Designing a minibinder against Cas2

The target is CRISPR-associated protein Cas2 from Alcaligenaceae.

Target sequence: MAVTFFLAFELCSGNAEKHLALYDELDRLGAQRALRSFWWVKLEDFTSTTFRTYIKQFLDEQDRVFIIKNGGWAAFRPETNPLDN

Starting minibinder: SIRTLDDLDSLAARVAGKPPSKISRSFTTNLRYTFERLGGGGAATLRSLADLADSFVADLQDPNEITKDPDDDPADREEDRAIAAEIARRLRAA

Backbone model:
């Protein structure tokens, strides 16, 4: 069964190549942007821990990420809506 | 040798020796996704997979890696780390 994850990130390094690879991989995973640096994705067979490890492949040590497994949330005017499928 | 997704699944199963925790099973998914992203087998891909396993080992040991997820049982942490470390070792030996 697929689980929705949200991820927020701060790309503090100047590593454009890694950051482009991050966006390419988010697209390949079917992730969608809800805000400028806040995305959501539906994945099977990931946990919050393993998804964090997966995303860190595309980050430098200065970059930051916060991953949330779906629970209660609310949004105002997001670019995409996780409930629309 | 590791040439297909089934080879990765078999490796992970042999290392665990028994049904693994949820995050160890889920880590096999990390390996599968990375294998596919890199276009499959080859020495560079296997090195990247081993690096991913080493990074998971490091994450499981790092007190600055904060997790609150029911699927991540702290009681399994050492077993999860040991499985990932052995996967990395076998990937580098392959």
């Amino acid at each position: 069964m697929a689980v929705t994850f949200f991820l927020a990130f701060e790309l503090c390094s100047g590593n454009a190549e890694k950051h482009l690879a991050l966006y390419d991989e988010l697209d390949r995973l079917g992730a969608q942007r809800a805000l400028r640096s806040f995305w959501w994705v539906k994945l099977e067979d990931f946990t919050s821990t393993t998804f964090r490890t997966y995303i860190k492949q595309f980050l430098d040590e200065q970059d930051r990420v916060f991953i949330i497994k779906n629970g209660g949330w609310a949004a105002f005017r997001p670019e995409t809506n996780p409930l629309d499928n | 040798s590791i040439r297909t997704l089934d080879d990765l699944d078999s490796l992970a199963a042999r290392v665990a020796g028994k049904p693994p925790s949820k995050i160890s099973r889920s880590f096999t998914t990390n390996l599968r996704y990375t294998f596919e992203r890199l276009g499959g087998g080859g020495a560079a891909t296997l090195r990247s997979l081993a690096d991913l396993a080493d990074s998971f080992v490091a994450d499981l040991q790092d007190p600055n890696e904060i997790t609150k997820d029911p699927d991540d049982d702290p009681a399994d942490r050492e077993e999860d780390r040991a499985i990932a470390a052995e996967i990395a070792r076998r990937l580098r030996a392959a």

All structures and binding effects here are model predictions, so experiments might tell a different story.

What happens when the binder's threonine 29 and asparagine 30 both change to leucine? These second-helix residues hydrogen-bond to the target's backbone, Thr29 at Asp45 and Asn30 at Thr50, and lie against its Phe46 and Tyr54, respectively. The variant scores far below the starting sequence, which remains the working design. No reliable complex emerges, perhaps because leucine side chains cannot form those bonds.

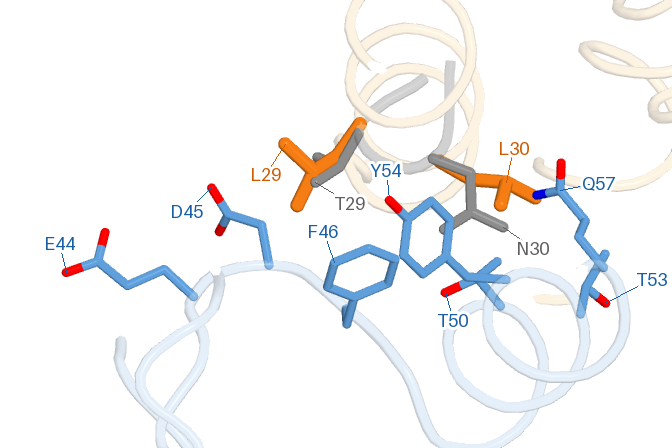
Leucines at binder positions 29 and 30 near target Asp45, Phe46, Thr50 and Tyr54, with old side chains gray, new ones orange and target residues blue. These views use one predicted model apiece and draw its polar contacts as dashes; some don't hold up in repeat predictions, and the text doesn't count them.

How does the binder respond to proline 19 to tyrosine and aspartate 71 to glutamate? Both sit in loops: Pro19 has no lasting target contact, while Asp71 rests on the target's Thr47 and forms a salt bridge with its Lys69. This variant ranks better and becomes the working design. Tyr19 makes no regular contact either, and Glu71 keeps the same partners, so the contacts leave the gain unexplained.

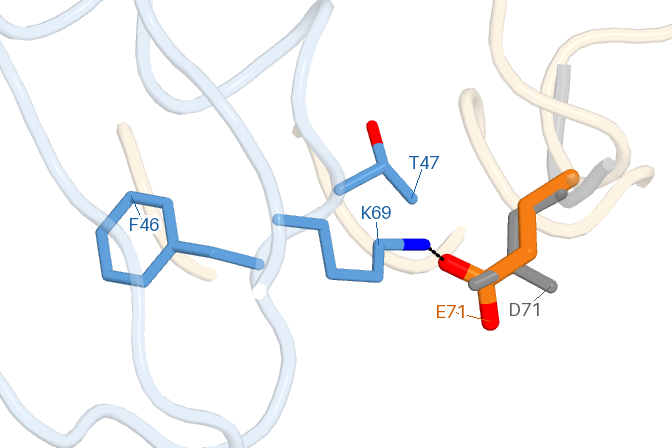
Aspartate 71 to glutamate, beside target Thr47 and Lys69.

What about arginine 37 to leucine with glutamate 71 to tyrosine? Arg37, on the second helix, lies against the target's Glu25 and Phe58 and hydrogen-bonds to its Gln57, while Glu71 pairs with target Lys69. The substitutions are predicted to weaken binding sharply, and the binder finds no dependable position. Each removes a charge facing an opposite one, so either could be responsible.

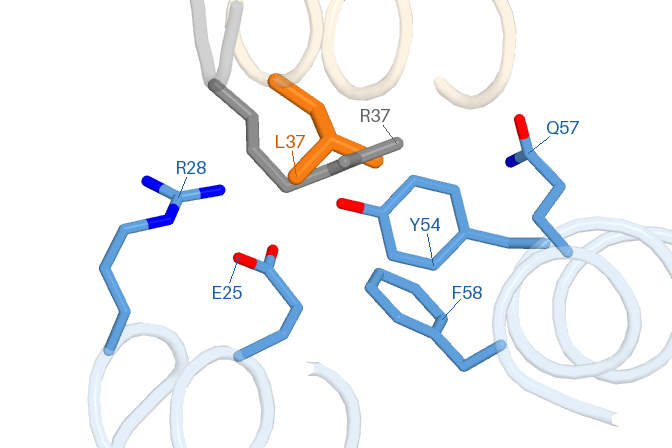
Arginine 37 to leucine, near target Glu25, Gln57 and Phe58.

Do asparagine 30 to tyrosine and arginine 37 to methionine suit the second helix? The original side chains bond to the target's Thr50 backbone and Gln57, respectively. The variant ranks far worse than the working design, with no trustworthy bound arrangement. Tyrosine may be too bulky here, and methionine offers some of arginine's length without its charged, hydrogen-bonding tip.

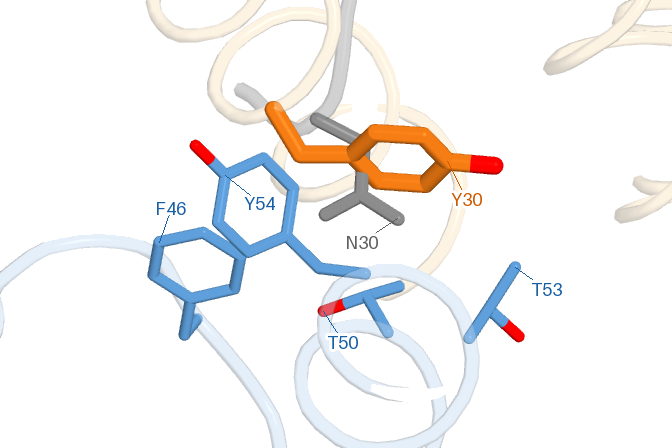
Asparagine 30 to tyrosine, near target Phe46, Thr50 and Tyr54.

What follows from arginine 37 to isoleucine and leucine 60 to methionine? Arg37 spans the target's Glu25, Gln57 and Phe58, whereas Leu60, on the third helix, only grazes its Thr49. The pair underperforms badly in silico and leaves the binder's placement uncertain. Since Leu60 is peripheral, losing arginine is the likelier cause, though neither substitution is tested alone.

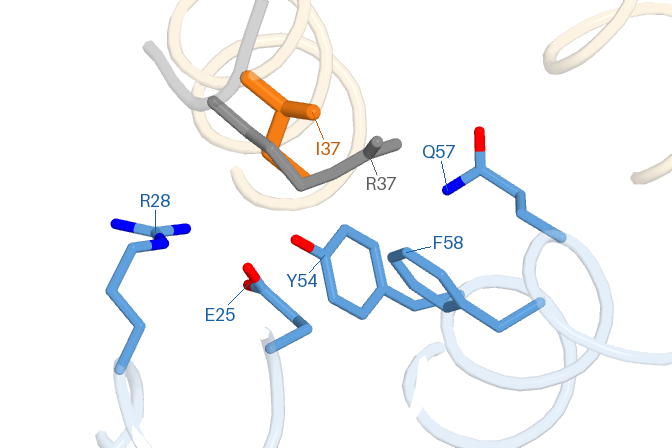
Arginine 37 to isoleucine, near target Glu25, Gln57 and Phe58.

How do phenylalanine 56 to glutamine and threonine 67 to aspartate fare? The binder's Phe56, on the third helix, covers target Thr50 and Thr53, and its loop residue Thr67 hydrogen-bonds to target Arg52. The result scores far below the working design. Asp67 gains a salt bridge to Arg52 and a hydrogen bond to target Thr49, but Gln56 hardly reaches the threonines. Lost nonpolar packing may outweigh the new bonds.

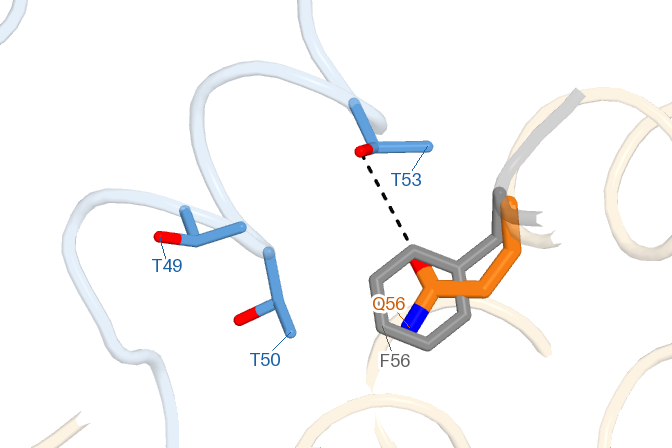
Phenylalanine 56 to glutamine, by target Thr49, Thr50 and Thr53.

What is the effect of asparagine 30 to threonine with aspartate 59 to phenylalanine? Asn30 bonds to the target's Thr50 backbone, and third-helix Asp59 has a hydrogen bond to its Thr53 and a salt bridge to its Lys56. The variant ranks worse. Thr30 preserves the backbone bond, while Phe59 settles against target Thr49 and Arg52. That packing may be poor compensation for the aspartate's polar links.

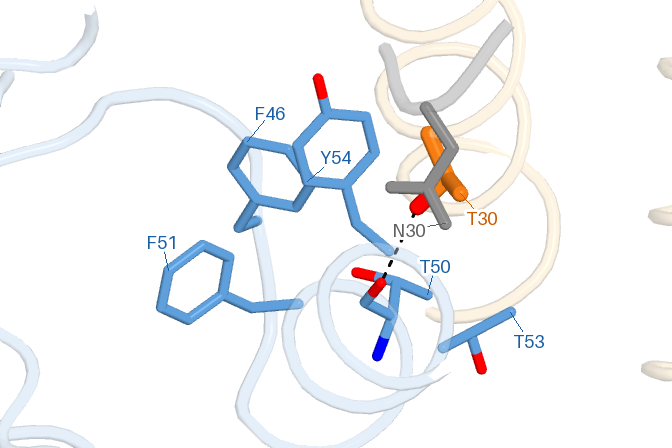
Asparagine 30 to threonine, near target Thr50, Thr53 and Tyr54.

Where do tyrosine 33 to aspartate and glutamate 71 to leucine lead? The binder's Tyr33, on the second helix, nestles against target Leu29, Phe46 and Tyr54, and Glu71 pairs with target Lys69. Predicted binding weakens greatly, and no convincing complex forms. A small charged group is probably ill suited to that hydrophobic patch, and leucine cannot keep the salt bridge.

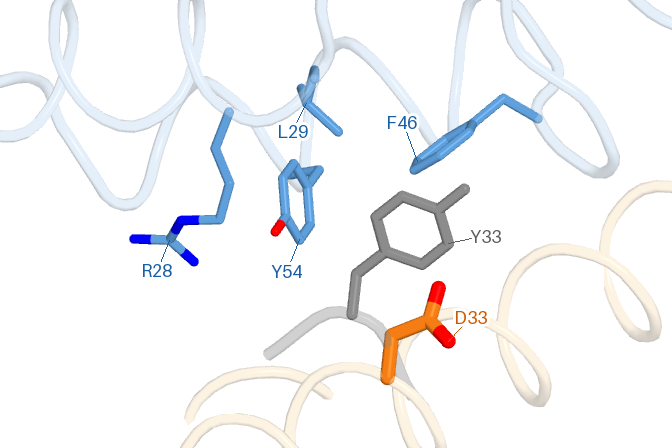
Tyrosine 33 to aspartate, facing target Leu29, Phe46 and Tyr54.

What if serine 26 and aspartate 72 both change to glutamate? Ser26, on the second helix, hydrogen-bonds to the target's Thr50 and to its backbone at Asp45 and Thr47, while loop residue Asp72 bonds to its Thr49. This variant ranks far worse. Glu72 keeps its partner and adds Thr47, but Glu26 loses the serine's bonds and brings negative charge close to Asp45. Repulsion and the missing bonds are plausible causes.

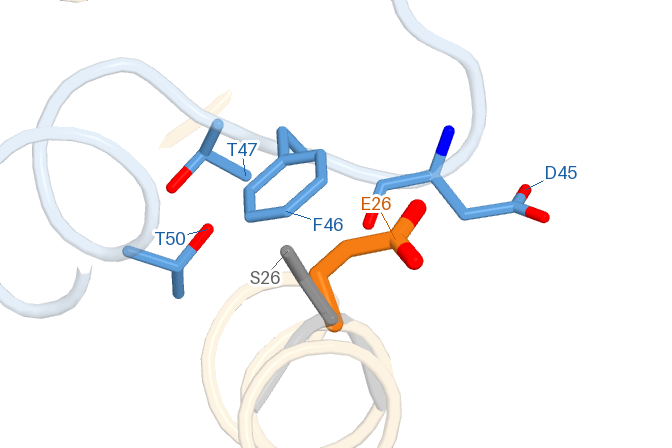
Serine 26 to glutamate, among target Asp45, Phe46, Thr47 and Thr50.

How does arginine 37 to leucine behave alongside isoleucine 66 to tyrosine? Arg37 contacts the target's Glu25, Gln57 and Phe58, and loop residue Ile66 bonds through its own backbone to target Arg52. The combination scores far below the working design. Tyr66 retains that bond, but Leu37 touches only Phe58, suggesting that hydrophobic contact alone is insufficient at position 37.

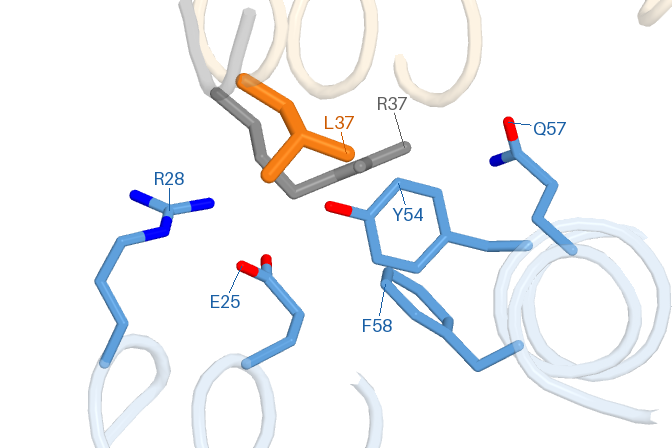
Arginine 37 to leucine, with target Glu25, Gln57 and Phe58.

What comes of arginine 37 to aspartate and glutamate 65 to aspartate? Arg37 lies beside the target's Glu25, while loop residue Glu65 forms salt bridges with its Arg52 and Lys56. In silico, the variant underperforms by a wide margin. Asp65 keeps the Lys56 bridge but loses the other. Asp37 gives up the arginine's contacts and sets like charge near Glu25, probably the greater cost.

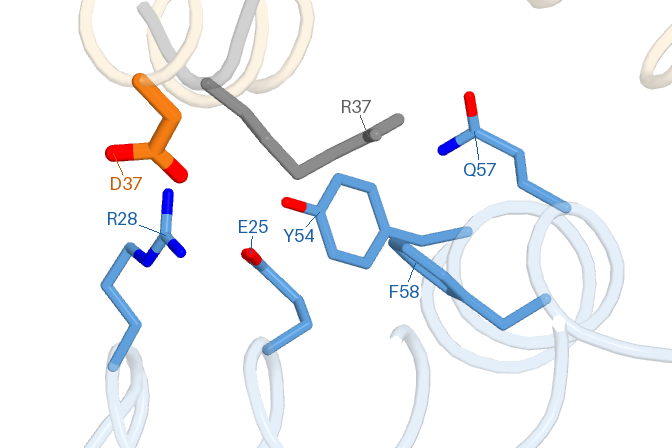
Arginine 37 to aspartate, near target Glu25, Gln57 and Phe58.

What happens when leucine 52 and aspartate 59 both change to asparagine? On the binder's third helix, Leu52 leans on target Gln57, and Asp59 links to target Thr53 and Lys56. The changes are predicted to weaken binding. Asn52 scarcely meets Gln57, Asn59 trades the salt bridge for a hydrogen bond to Lys56, and the binder's Thr29 and Asn30 lose their original bonds to the target backbone. Any of these losses could contribute.

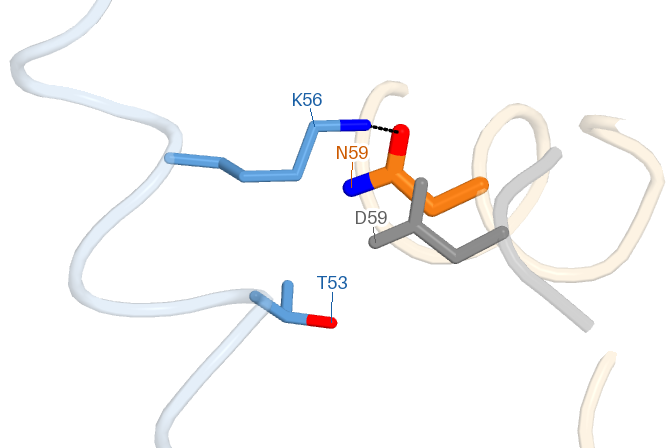
Aspartate 59 to asparagine, beside target Thr53 and Lys56.

How about threonine 29 to isoleucine with aspartate 69 to threonine? The binder's Thr29 bonds to the backbone of target Asp45, and its loop residue Asp69 engages target Ser48 and Lys69. The variant ranks far worse, without a credible docked structure. Isoleucine branches like threonine but lacks the hydroxyl, and Thr69 is uncharged, so both sites may lose a polar anchor.

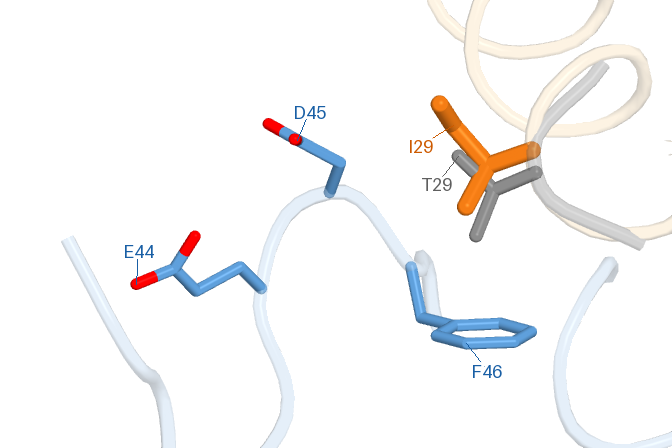
Threonine 29 to isoleucine, near target Glu44, Asp45 and Phe46.

What do phenylalanine 56 to leucine and glutamate 65 to alanine do? The binder's Phe56 covers target Thr50 and Thr53, and Glu65 pairs with target Arg52 and Lys56. The variant scores about level with the working design, which stays in place. Leu56 still rests on Thr53, Ala65 just brushes Arg52, and the binder's Asp59 picks up a salt bridge to that arginine. Leucine seems adequate here, and the Glu65 bridges appear dispensable.

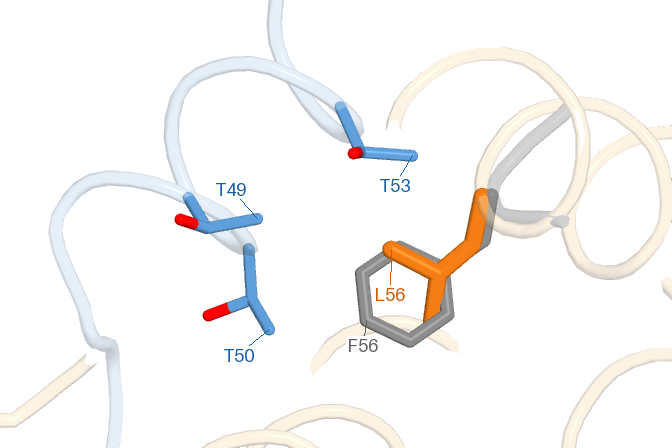
Phenylalanine 56 to leucine, by target Thr49, Thr50 and Thr53.

What results from asparagine 30 to histidine and tyrosine 33 to isoleucine? Both original residues touch the target's Tyr54, with Asn30 also bonding to its Thr50 backbone and Tyr33 reaching its Leu29 and Phe46. The pair is predicted to weaken binding severely, and the model cannot place the binder with confidence. Histidine may fit poorly, and isoleucine may cover too little of the hydrophobic patch.

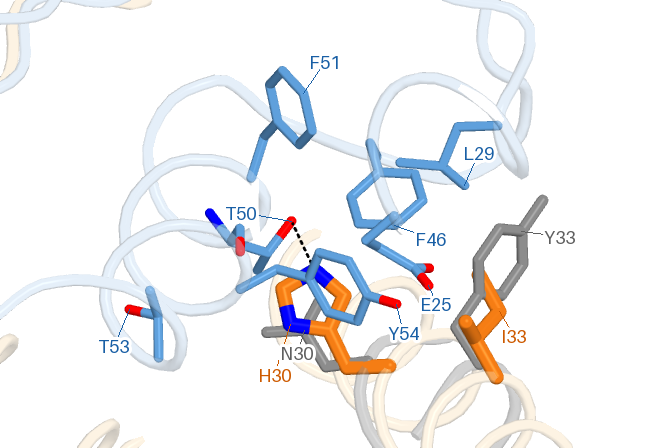
Asparagine 30 to histidine and tyrosine 33 to isoleucine, near target Leu29, Phe46, Thr50 and Tyr54.

How do leucine 52 to glutamate and glutamate 65 to leucine compare? The binder's Leu52 leans on target Gln57, while Glu65 bridges to target Arg52 and Lys56. This variant outperforms the working design in silico and replaces it. Glu52 keeps the packing and adds a hydrogen bond to Gln57, and Leu65 lies along the target's Arg52. The binder's Asp69 loses its salt bridge but gains bonds to target Thr47 and Thr49. The new hydrogen bonds may explain the gain, though neither substitution can be credited alone.

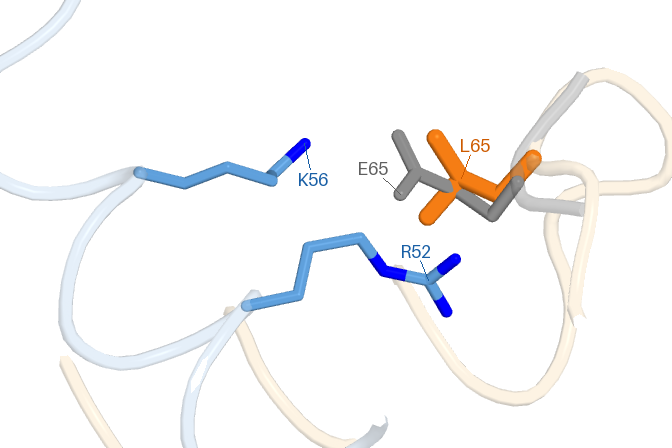
Glutamate 65 to leucine, beside target Arg52 and Lys56.

That variant is the best overall, ranking far better than the start with a confidently predicted interface. It carries proline 19 to tyrosine, leucine 52 to glutamate, glutamate 65 to leucine and aspartate 71 to glutamate.

Final minibinder: SIRTLDDLDSLAARVAGKYPSKISRSFTTNLRYTFERLGGGGAATLRSLADEADSFVADLQDPNLITKDPEDDPADREEDRAIAAEIARRLRAA

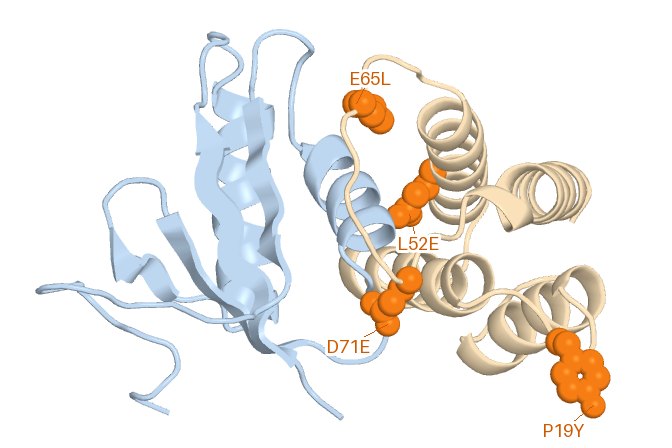
The final complex, with the target pale blue, the binder pale orange and side chains that differ from the start as orange spheres.

What does this target want from a binder? With the caution that every substitution comes paired, the predictions favor a second helix with small polar side chains at 26, 29 and 30 to bond to the target's backbone, an aromatic ring at 33 for its Leu29, Phe46 and Tyr54, and arginine at 37 for its Glu25, Gln57 and Phe58. On the third helix, they favor glutamate at 52 for target Gln57, a hydrophobic residue at 56 over target Thr53, and aspartate at 59 for target Lys56. In the binder's loop, leucine at 65 suits target Arg52, acidic residues at 69 and 72 bond around target Thr49, and glutamate at 71 meets target Lys69. The predictions argue against bulky or purely hydrophobic replacements at 29 and 30, negative charge facing the target's Glu25 or Asp45, and giving up the binder's Tyr33 or Arg37.